# Reading side-chain replacements in a nanobody against a Spiroplasma oxidoreductase

The target was a Gfo/Idh/MocA family oxidoreductase from an unclassified Spiroplasma.

Target sequence: MIRIGVIGTGKIVQRFIKQALTNKKVKITCIYSRSLDKAETWAKKYNIANSTDDLNKMIEHIDAIYIASPNGLHYKQSKLFLNNNIHVLVEKTITFTVEEVKDLISLARSKKLILLEAYVTVHLPIFSKLKISSWNKSRSS

Starting nanobody, numbered sequentially along the chain: QVQLQESGGGLVQAGGSLRLSCAASGSISSFYGMTWYRQAPGKQREWVATMGSGGKTRYASSVEGRFTLSRDNAKNTVYLQMNSLKPEDTAVYYCNLADLDGDYWGQGTQVTVSS

Predicted structure:
Amino acid sequence: MIRIGVIGTGKIVQRFIKQALTNKKVKITCIYSRSLDKAETWAKKYNIANSTDDLNKMIEHIDAIYIASPNGLHYKQSKLFLNNNIHVLVEKTITFTVEEVKDLISLARSKKLILLEAYVTVHLPIFSKLKISSWNKSRSS
Amino acid sequence: QVQLQESGGGLVQAGGSLRLSCAASGSISSFYGMTWYRQAPGKQREWVATMGSGGKTRYASSVEGRFTLSRDNAKNTVYLQMNSLKPEDTAVYYCNLADLDGDYWGQGTQVTVSS
Repeated sequence: MIRIGVIGTGKIVQRFIKQALTNKKVKITCIYSRSLDKAETWAKKYNIANSTDDLNKMIEHIDAIYIASPNGLHYKQSKLFLNNNIHVLVEKTITFTVEEVKDLISLARSKKLILLEAYVTVHLPIFSKLKISSWNKSRSS
Repeated sequence: QVQLQESGGGLVQAGGSLRLSCAASGSISSFYGMTWYRQAPGKQREWVATMGSGGKTRYASSVEGRFTLSRDNAKNTVYLQMNSLKPEDTAVYYCNLADLDGDYWGQGTQVTVSS
């Protein structure tokens, strides 16, 4: 069982959550929004155990993070979670600088963590085919 | 600035136990977790265990069931109880705190497990 945190409350996040709900190998355990009211509303709607407006409080509840925040936040948020030994799926953005991409890739590789640029329709099938132990062993960046 | 100090390392025979400590000090404005890593000679540093701000713990599969995290909030200290030690647990153990503002490391403490 892979525990997934979610950053964001937009339509693409709704699609991600709905697809995750059909996958027995994953569970959405925490949702973040800058607005705590929105995080709580979404947690109630999708029966997510934890909601927060503080990224640091997500760390203990998750094994992987799905980041669908505004593009300008992706680098710093990705680095926070990789530094805390959490796999990272970042919703599509090409606004990283070359330096930022190199830094994130190097960090993920050194910690044997997955760093993926995510398209909702692509990455959920990969989760359904992995066991937690196979996931940790077969994925490194 | 946050400062981390590890202690409790040493030499122990296989099957033995050690308790590591990581004390945090300084300007801790958003301390929400602490992580242990280890690095054996000639190998890459690897994640061992993490304690989050609410006290929940996660462990690497290689140490689960043998290592246990606990904390003393009054002392800003996290402990790693290491039981049933194996020679492959021999490494320098580092504690780490990372938030949005920084990535802080201790100096490390040596654990040596003899067969």

Every structure and binding outcome described here was predicted by computation, not measured.

## Round 1: G52L/G55R/L100T

Predicted engagement of the target by G52L/G55R/L100T waned sharply, so the starting design remained the reference. In CDR2, Gly52 had grazed the target's helical Glu60, and the Gly55 backbone had hydrogen-bonded to it. In CDR3, Leu100 had rested against target Leu55, Lys76 and Leu80. The variant could not be placed reliably, perhaps because larger residues crowded CDR2 or threonine offered too little nonpolar surface.

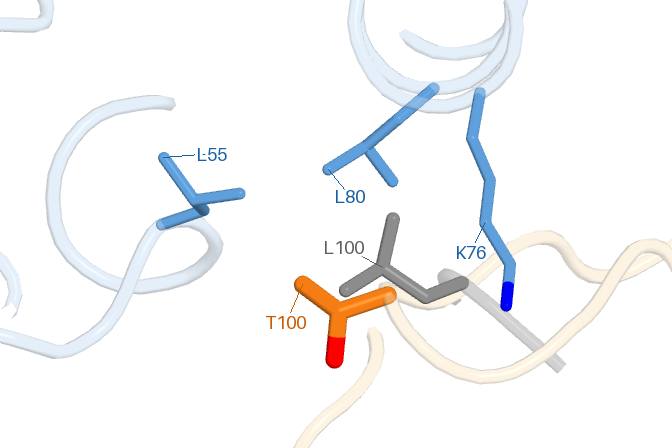
L100T beside target Leu55, Lys76 and Leu80, with the old side chain gray, the new one orange and target residues blue. The close-ups each come from a single predicted structure, whose polar contacts are dashed; a bond that most other predictions lack is treated as absent in the text.

## Round 2: S53Y/G54S/D103S

The S53Y/G54S/D103S variant was predicted to be better able to bind, and became the reference. Both CDR2 positions kept their backbone hydrogen bonds to target Glu60. Tyr53 added packing and a hydrogen bond with target Lys57, while the Ser54 hydroxyl also bonded to Glu60. CDR3 position 103 still only brushed target Asn83. The binder shifted, losing the bond from Gly55 to Glu60 and Lys56's packing on target His61, but the new side-chain contacts plausibly outweighed this.

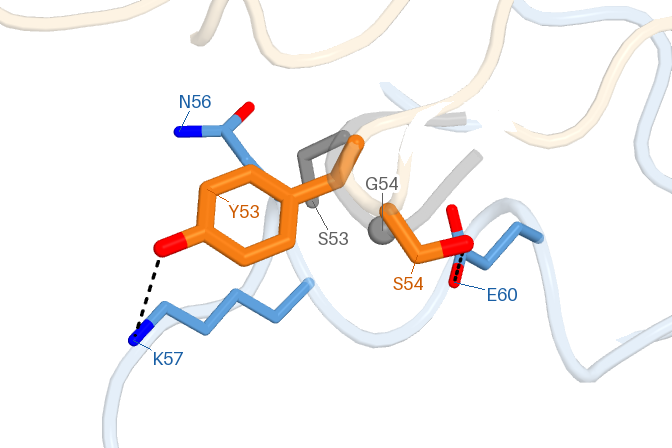
S53Y and G54S with target Asn56, Lys57 and Glu60.

## Round 3: G52I/Y59H/S103W

For predicted binding, G52I/Y59H/S103W was strongly detrimental, and it was discarded. No dependable complex emerged. Gly52 and Ser103 had only skimmed the target, and CDR2's Tyr59 had no lasting contact, so lost interactions explained little. A second failure involving position 52 suggested that it had little room.

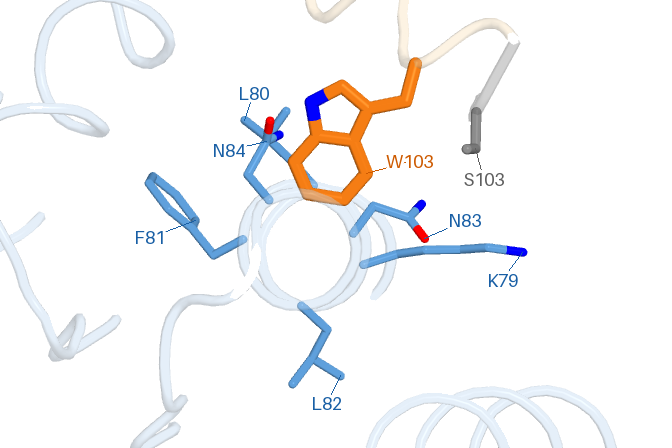
S103W near target Leu80, Asn83 and Asn84, with the variant laid onto the earlier pose.

## Round 4: R58K/D99L

The R58K/D99L variant was expected to bind more tightly than the reference, and replaced it. The contacts did not explain why. In CDR2, Arg58 had grazed target Ser140, whereas Lys58 sat near the like charge of target Arg3. CDR3 position 99 stayed in light contact with target Asn56 and Leu80, and Leu100 lost its packing on target Leu55.

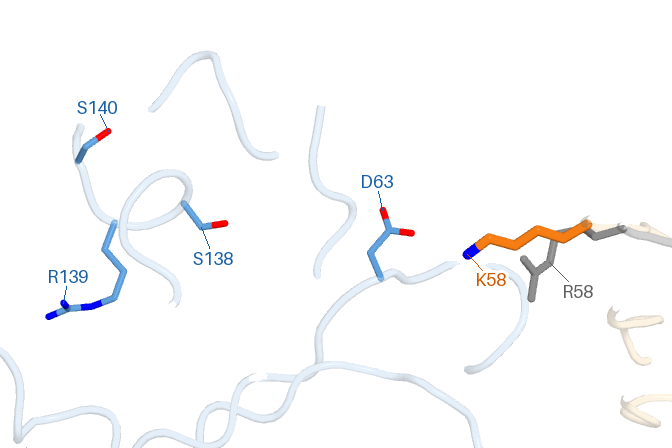
R58K with target Asp63, Ser138, Arg139 and Ser140.

## Round 5: T50S/K56R

Modelled engagement intensified with T50S/K56R, and both replacements were kept. The binder shifted, and Ser50 in CDR2 lay against target Trp135, where Thr50 had made no steady contact. Like the lysine before it, Arg56 brushed target Glu60 and His61, but it also reached Trp135 through Ser138. Losing threonine's methyl group may have let this loop, at the end of the target sequence, settle closer.

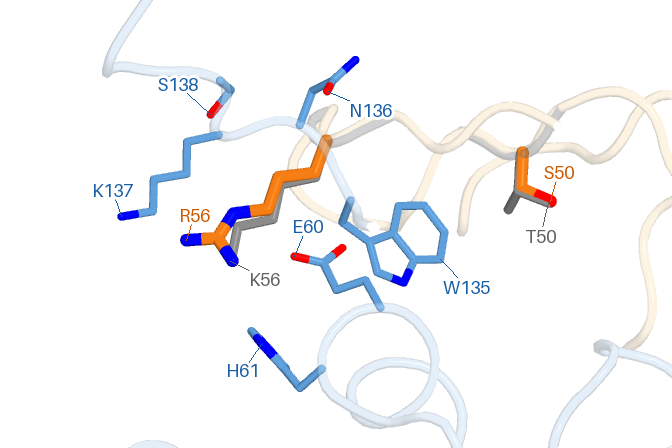
K56R and T50S with target Glu60, His61 and Trp135 through Ser138, the old binder laid onto the new pose.

## Round 6: L99D/L100Y

L99D/L100Y was predicted to leave the binder less able to bind, and was dropped. Tyr100 kept leucine's packing on target Lys76 and Leu80, added Leu55 and Gln77, and made a backbone hydrogen bond to Asn56. Position 99 remained peripheral, and binder Lys58 gained a salt bridge with target Asp63. However, Tyr32 in CDR1 lost its hydrogen bond to target Asp54 and its packing on Asp54 and Asn56, which may have cancelled those gains.

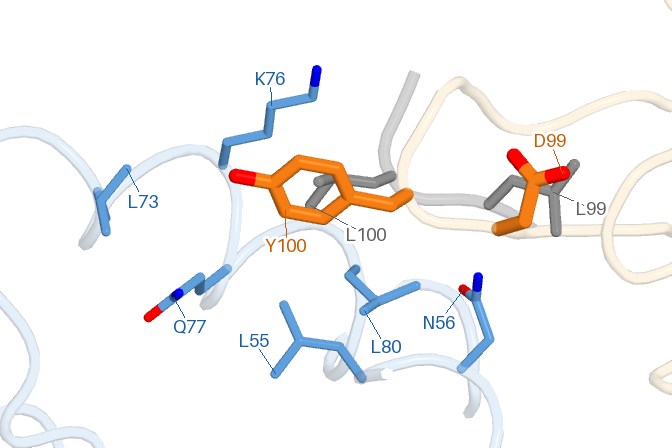
L100Y and L99D with target Leu55, Asn56, Lys76, Gln77 and Leu80.

## Round 7: S50F/T57A/K58L

In the prediction, S50F/T57A/K58L was highly detrimental, leaving the reference unchanged. All three CDR2 positions had held the target's terminal loop: Ser50 at Trp135, Thr57 through a backbone-to-backbone hydrogen bond with Asn136, and Lys58 along Ser133 to Trp135. The variant found no convincing placement. Phenylalanine may have filled space that Trp135 needed, though no replacement was tested alone.

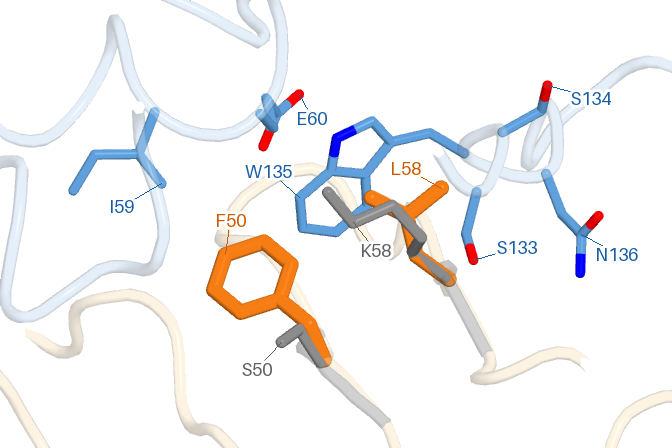
K58L and S50F near target Ser133 through Asn136, with the variant laid onto the earlier pose.

## Round 8: S50L/T57S/A98Y

The S50L/T57S/A98Y variant was expected to bind far less tightly, and was set aside without a trustworthy pose. In CDR3, Ala98 had sat against target Asn83, its backbone hydrogen-bonded to Asn84. Such a close approach may not admit tyrosine, and Leu50 again put bulk beside target Trp135. Serine could in principle have kept position 57's backbone bond.

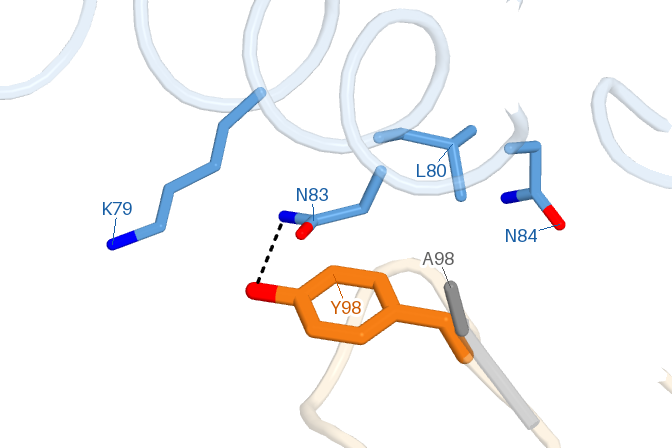
A98Y with target Lys79, Leu80, Asn83 and Asn84.

## Round 9: Y32R/S50Y

Computed engagement fell steeply with Y32R/S50Y, so neither replacement was retained. The binding geometry became uncertain. Arginine might have paired with target Asp54, but lacked the ring that Tyr32 had laid against Asp54 and Asn56. Tyr50 was another large residue facing target Trp135.

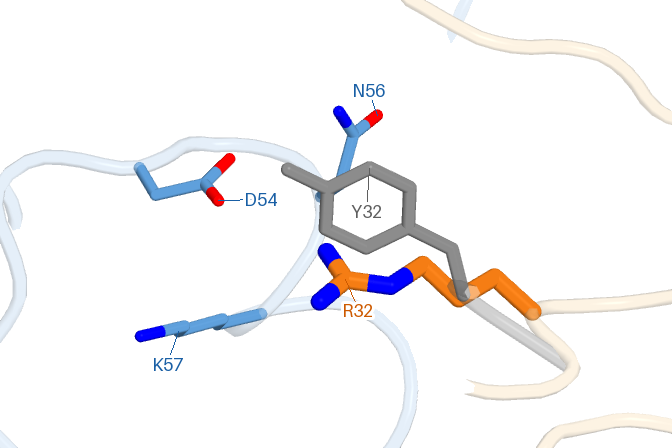
Y32R with target Asp54, Asn56 and Lys57.

## Round 10: Y32E/Y59H

Y32E/Y59H was predicted to leave the binder much less able to bind, and the reference stood. No reliable complex was obtained. Glutamate removed the Tyr32 ring and could have repelled target Asp54. Tyr59 had only grazed target Ser133, but its replacement by histidine had now accompanied two failures and could not be excused.

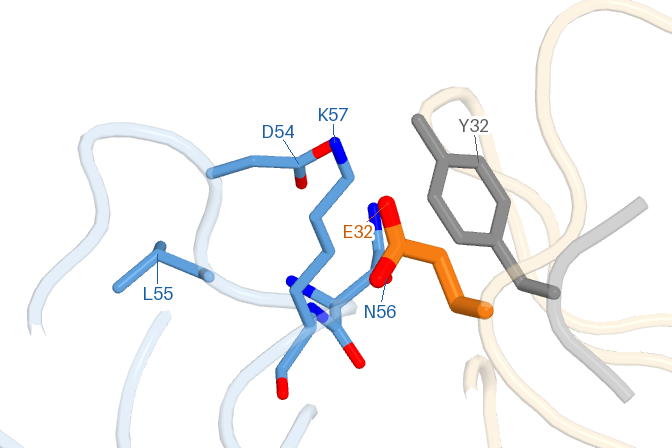
Y32E near target Asp54, Asn56 and Lys57, with the variant laid onto the earlier pose.

## Round 11: T57S/L100Y

For modelled binding, T57S/L100Y was beneficial, and this variant became the reference. Ser57 kept the backbone bond with target Asn136 and added packing on Ser138, to which binder Gly55 now bonded backbone to backbone. Tyr100 made the same broad contacts as in round 6, its ring spanning target Leu55, Lys76, Gln77 and Leu80. This time Tyr32 held on and also reached target Lys57, while Tyr53 gained packing on His61. Tyr100's value therefore seemed to depend on having Leu99, Ser57 or both.

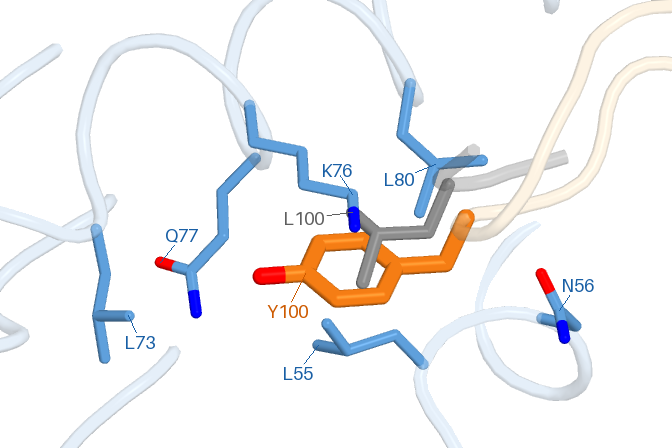
L100Y with target Leu55, Asn56, Lys76, Gln77 and Leu80.

## Round 12: Y53N/S54K/K58M

The Y53N/S54K/K58M variant was expected to bind much more weakly, and was not adopted. Its position on the target was unresolved. Asparagine probably could not match Tyr53's coverage of target Lys57, Glu60 and His61. Lys54 offered a charge complementary to Glu60 but removed the short hydroxyl-bearing side chain bonded to it. Met58 took the charge from a residue lying along target Ser133 to Trp135.

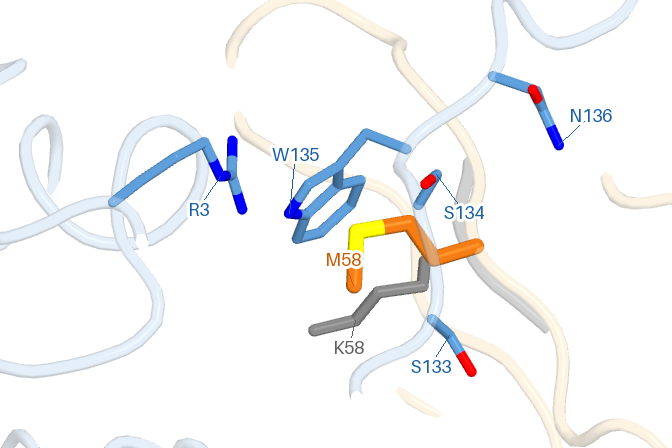
K58M near target Arg3 and Ser133 through Asn136, with the variant laid onto the earlier pose.

## Round 13: S57P/L99V

Predicted engagement waned greatly with S57P/L99V, and the reference was retained. The binder adopted a different pose, in which Pro57 had no steady target contact. Proline lacks a backbone NH, so it plausibly broke the pairing with target Asn136. Val99 merely brushed target Asn56 and Leu80, whereas Leu99 had packed against Asn56.

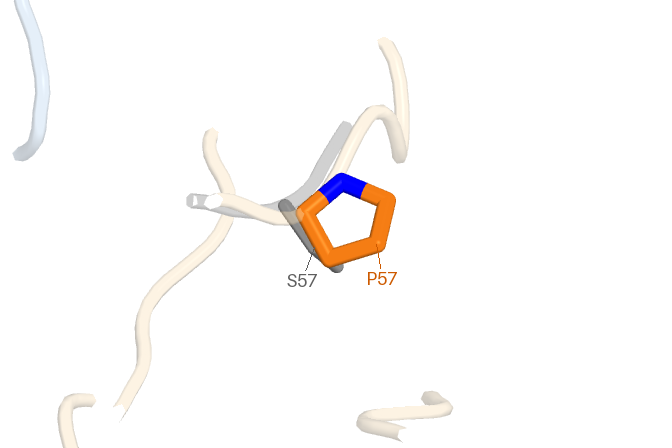
S57P, with the old binder laid onto the new pose and no target residue close enough to draw.

## Round 14: R56K/S57T

R56K/S57T was predicted to leave the binder far less able to bind, and was rejected. Arg56 had lain against target Lys137, and Ser57 had engaged Asn136 and Ser138. The variant gave no credible pose, although both replacements restored starting residues. The contacts did not explain so large a loss, which may have reflected the other changes accumulated by then.

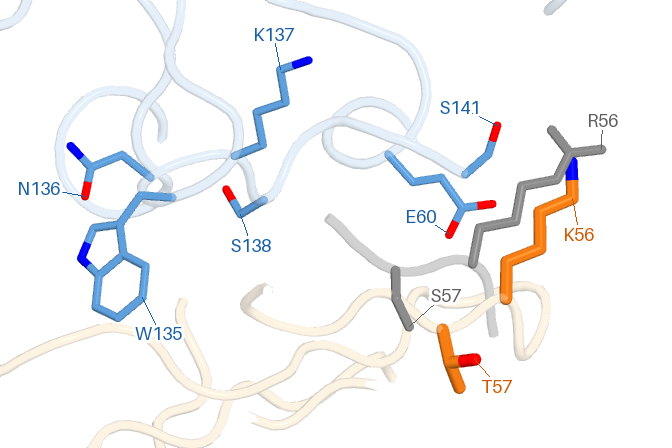
R56K and S57T with target Glu60 and Trp135 through Ser138.

## Round 15: Y32P/Y100D

For computed binding, Y32P/Y100D was severely detrimental, and the reference stayed. The complex could not be modelled with confidence. Proline removed the ring and hydroxyl that had engaged target Asp54, while Asp100 brought a short, charged side chain to the position facing target Leu55 and Leu80. Either could have been enough.

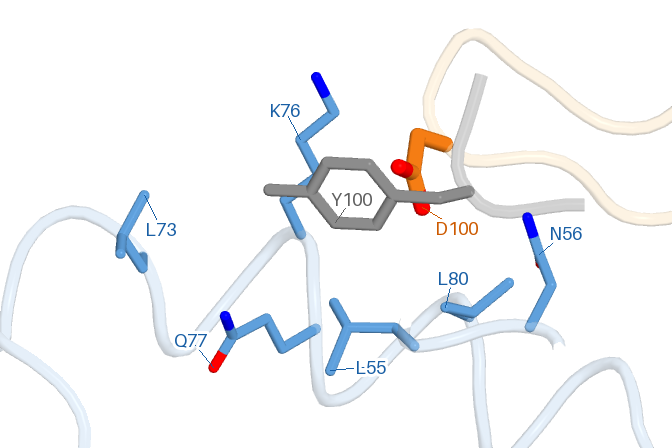
Y100D with target Leu55, Asn56, Lys76, Gln77 and Leu80.

## What the predictions favored

The best design came from round 11 and carried T50S/S53Y/G54S/K56R/T57S/R58K/D99L/L100Y/D103S. It had a confidently modelled interface and was predicted to bind far better than the start.

Final sequence: QVQLQESGGGLVQAGGSLRLSCAASGSISSFYGMTWYRQAPGKQREWVASMGYSGRSKYASSVEGRFTLSRDNAKNTVYLQMNSLKPEDTAVYYCNLALYDGSYWGQGTQVTVSS

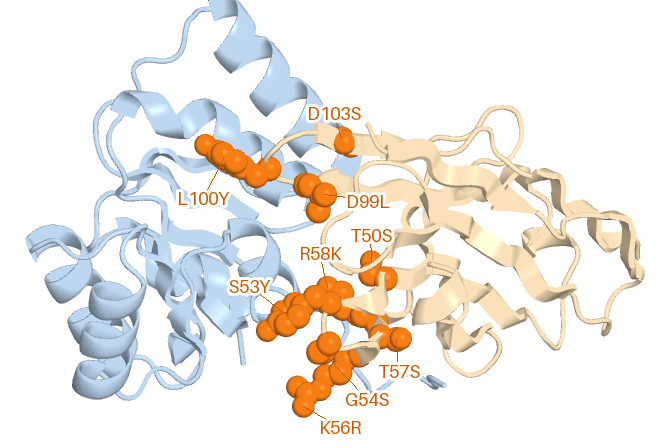
The whole final complex, with the target pale blue, the binder pale orange and side chains that differ from the start as orange spheres.

On the target's helices, the predictions favored binder tyrosines, which combine a broad ring with a hydroxyl: Tyr32 at Asp54, Asn56 and Lys57, Tyr53 at Lys57, Glu60 and His61, and Tyr100 across Leu55, Lys76, Gln77 and Leu80. Beside them, a small Ser54 suited target Glu60, Ala98 fitted against Asn83 and Asn84, and Leu99 lay on Asn56.

Along the target's terminal loop, they favored a small Ser50 beside Trp135, backbone pairing through Gly55 and Ser57, and the long side chains of Arg56 and Lys58. The binder's framework contributed too, with residues 68 to 71 meeting target Arg139 and Ser141, and Tyr37 hydrogen-bonding to Asn85 and Lys111.

The predictions argued against bulk at binder positions 50, 52 and 98, proline at 57, histidine at 59, and removal of the interface tyrosines. Because replacements always came in groups, these preferences remained inferences, best supported where the same pattern recurred.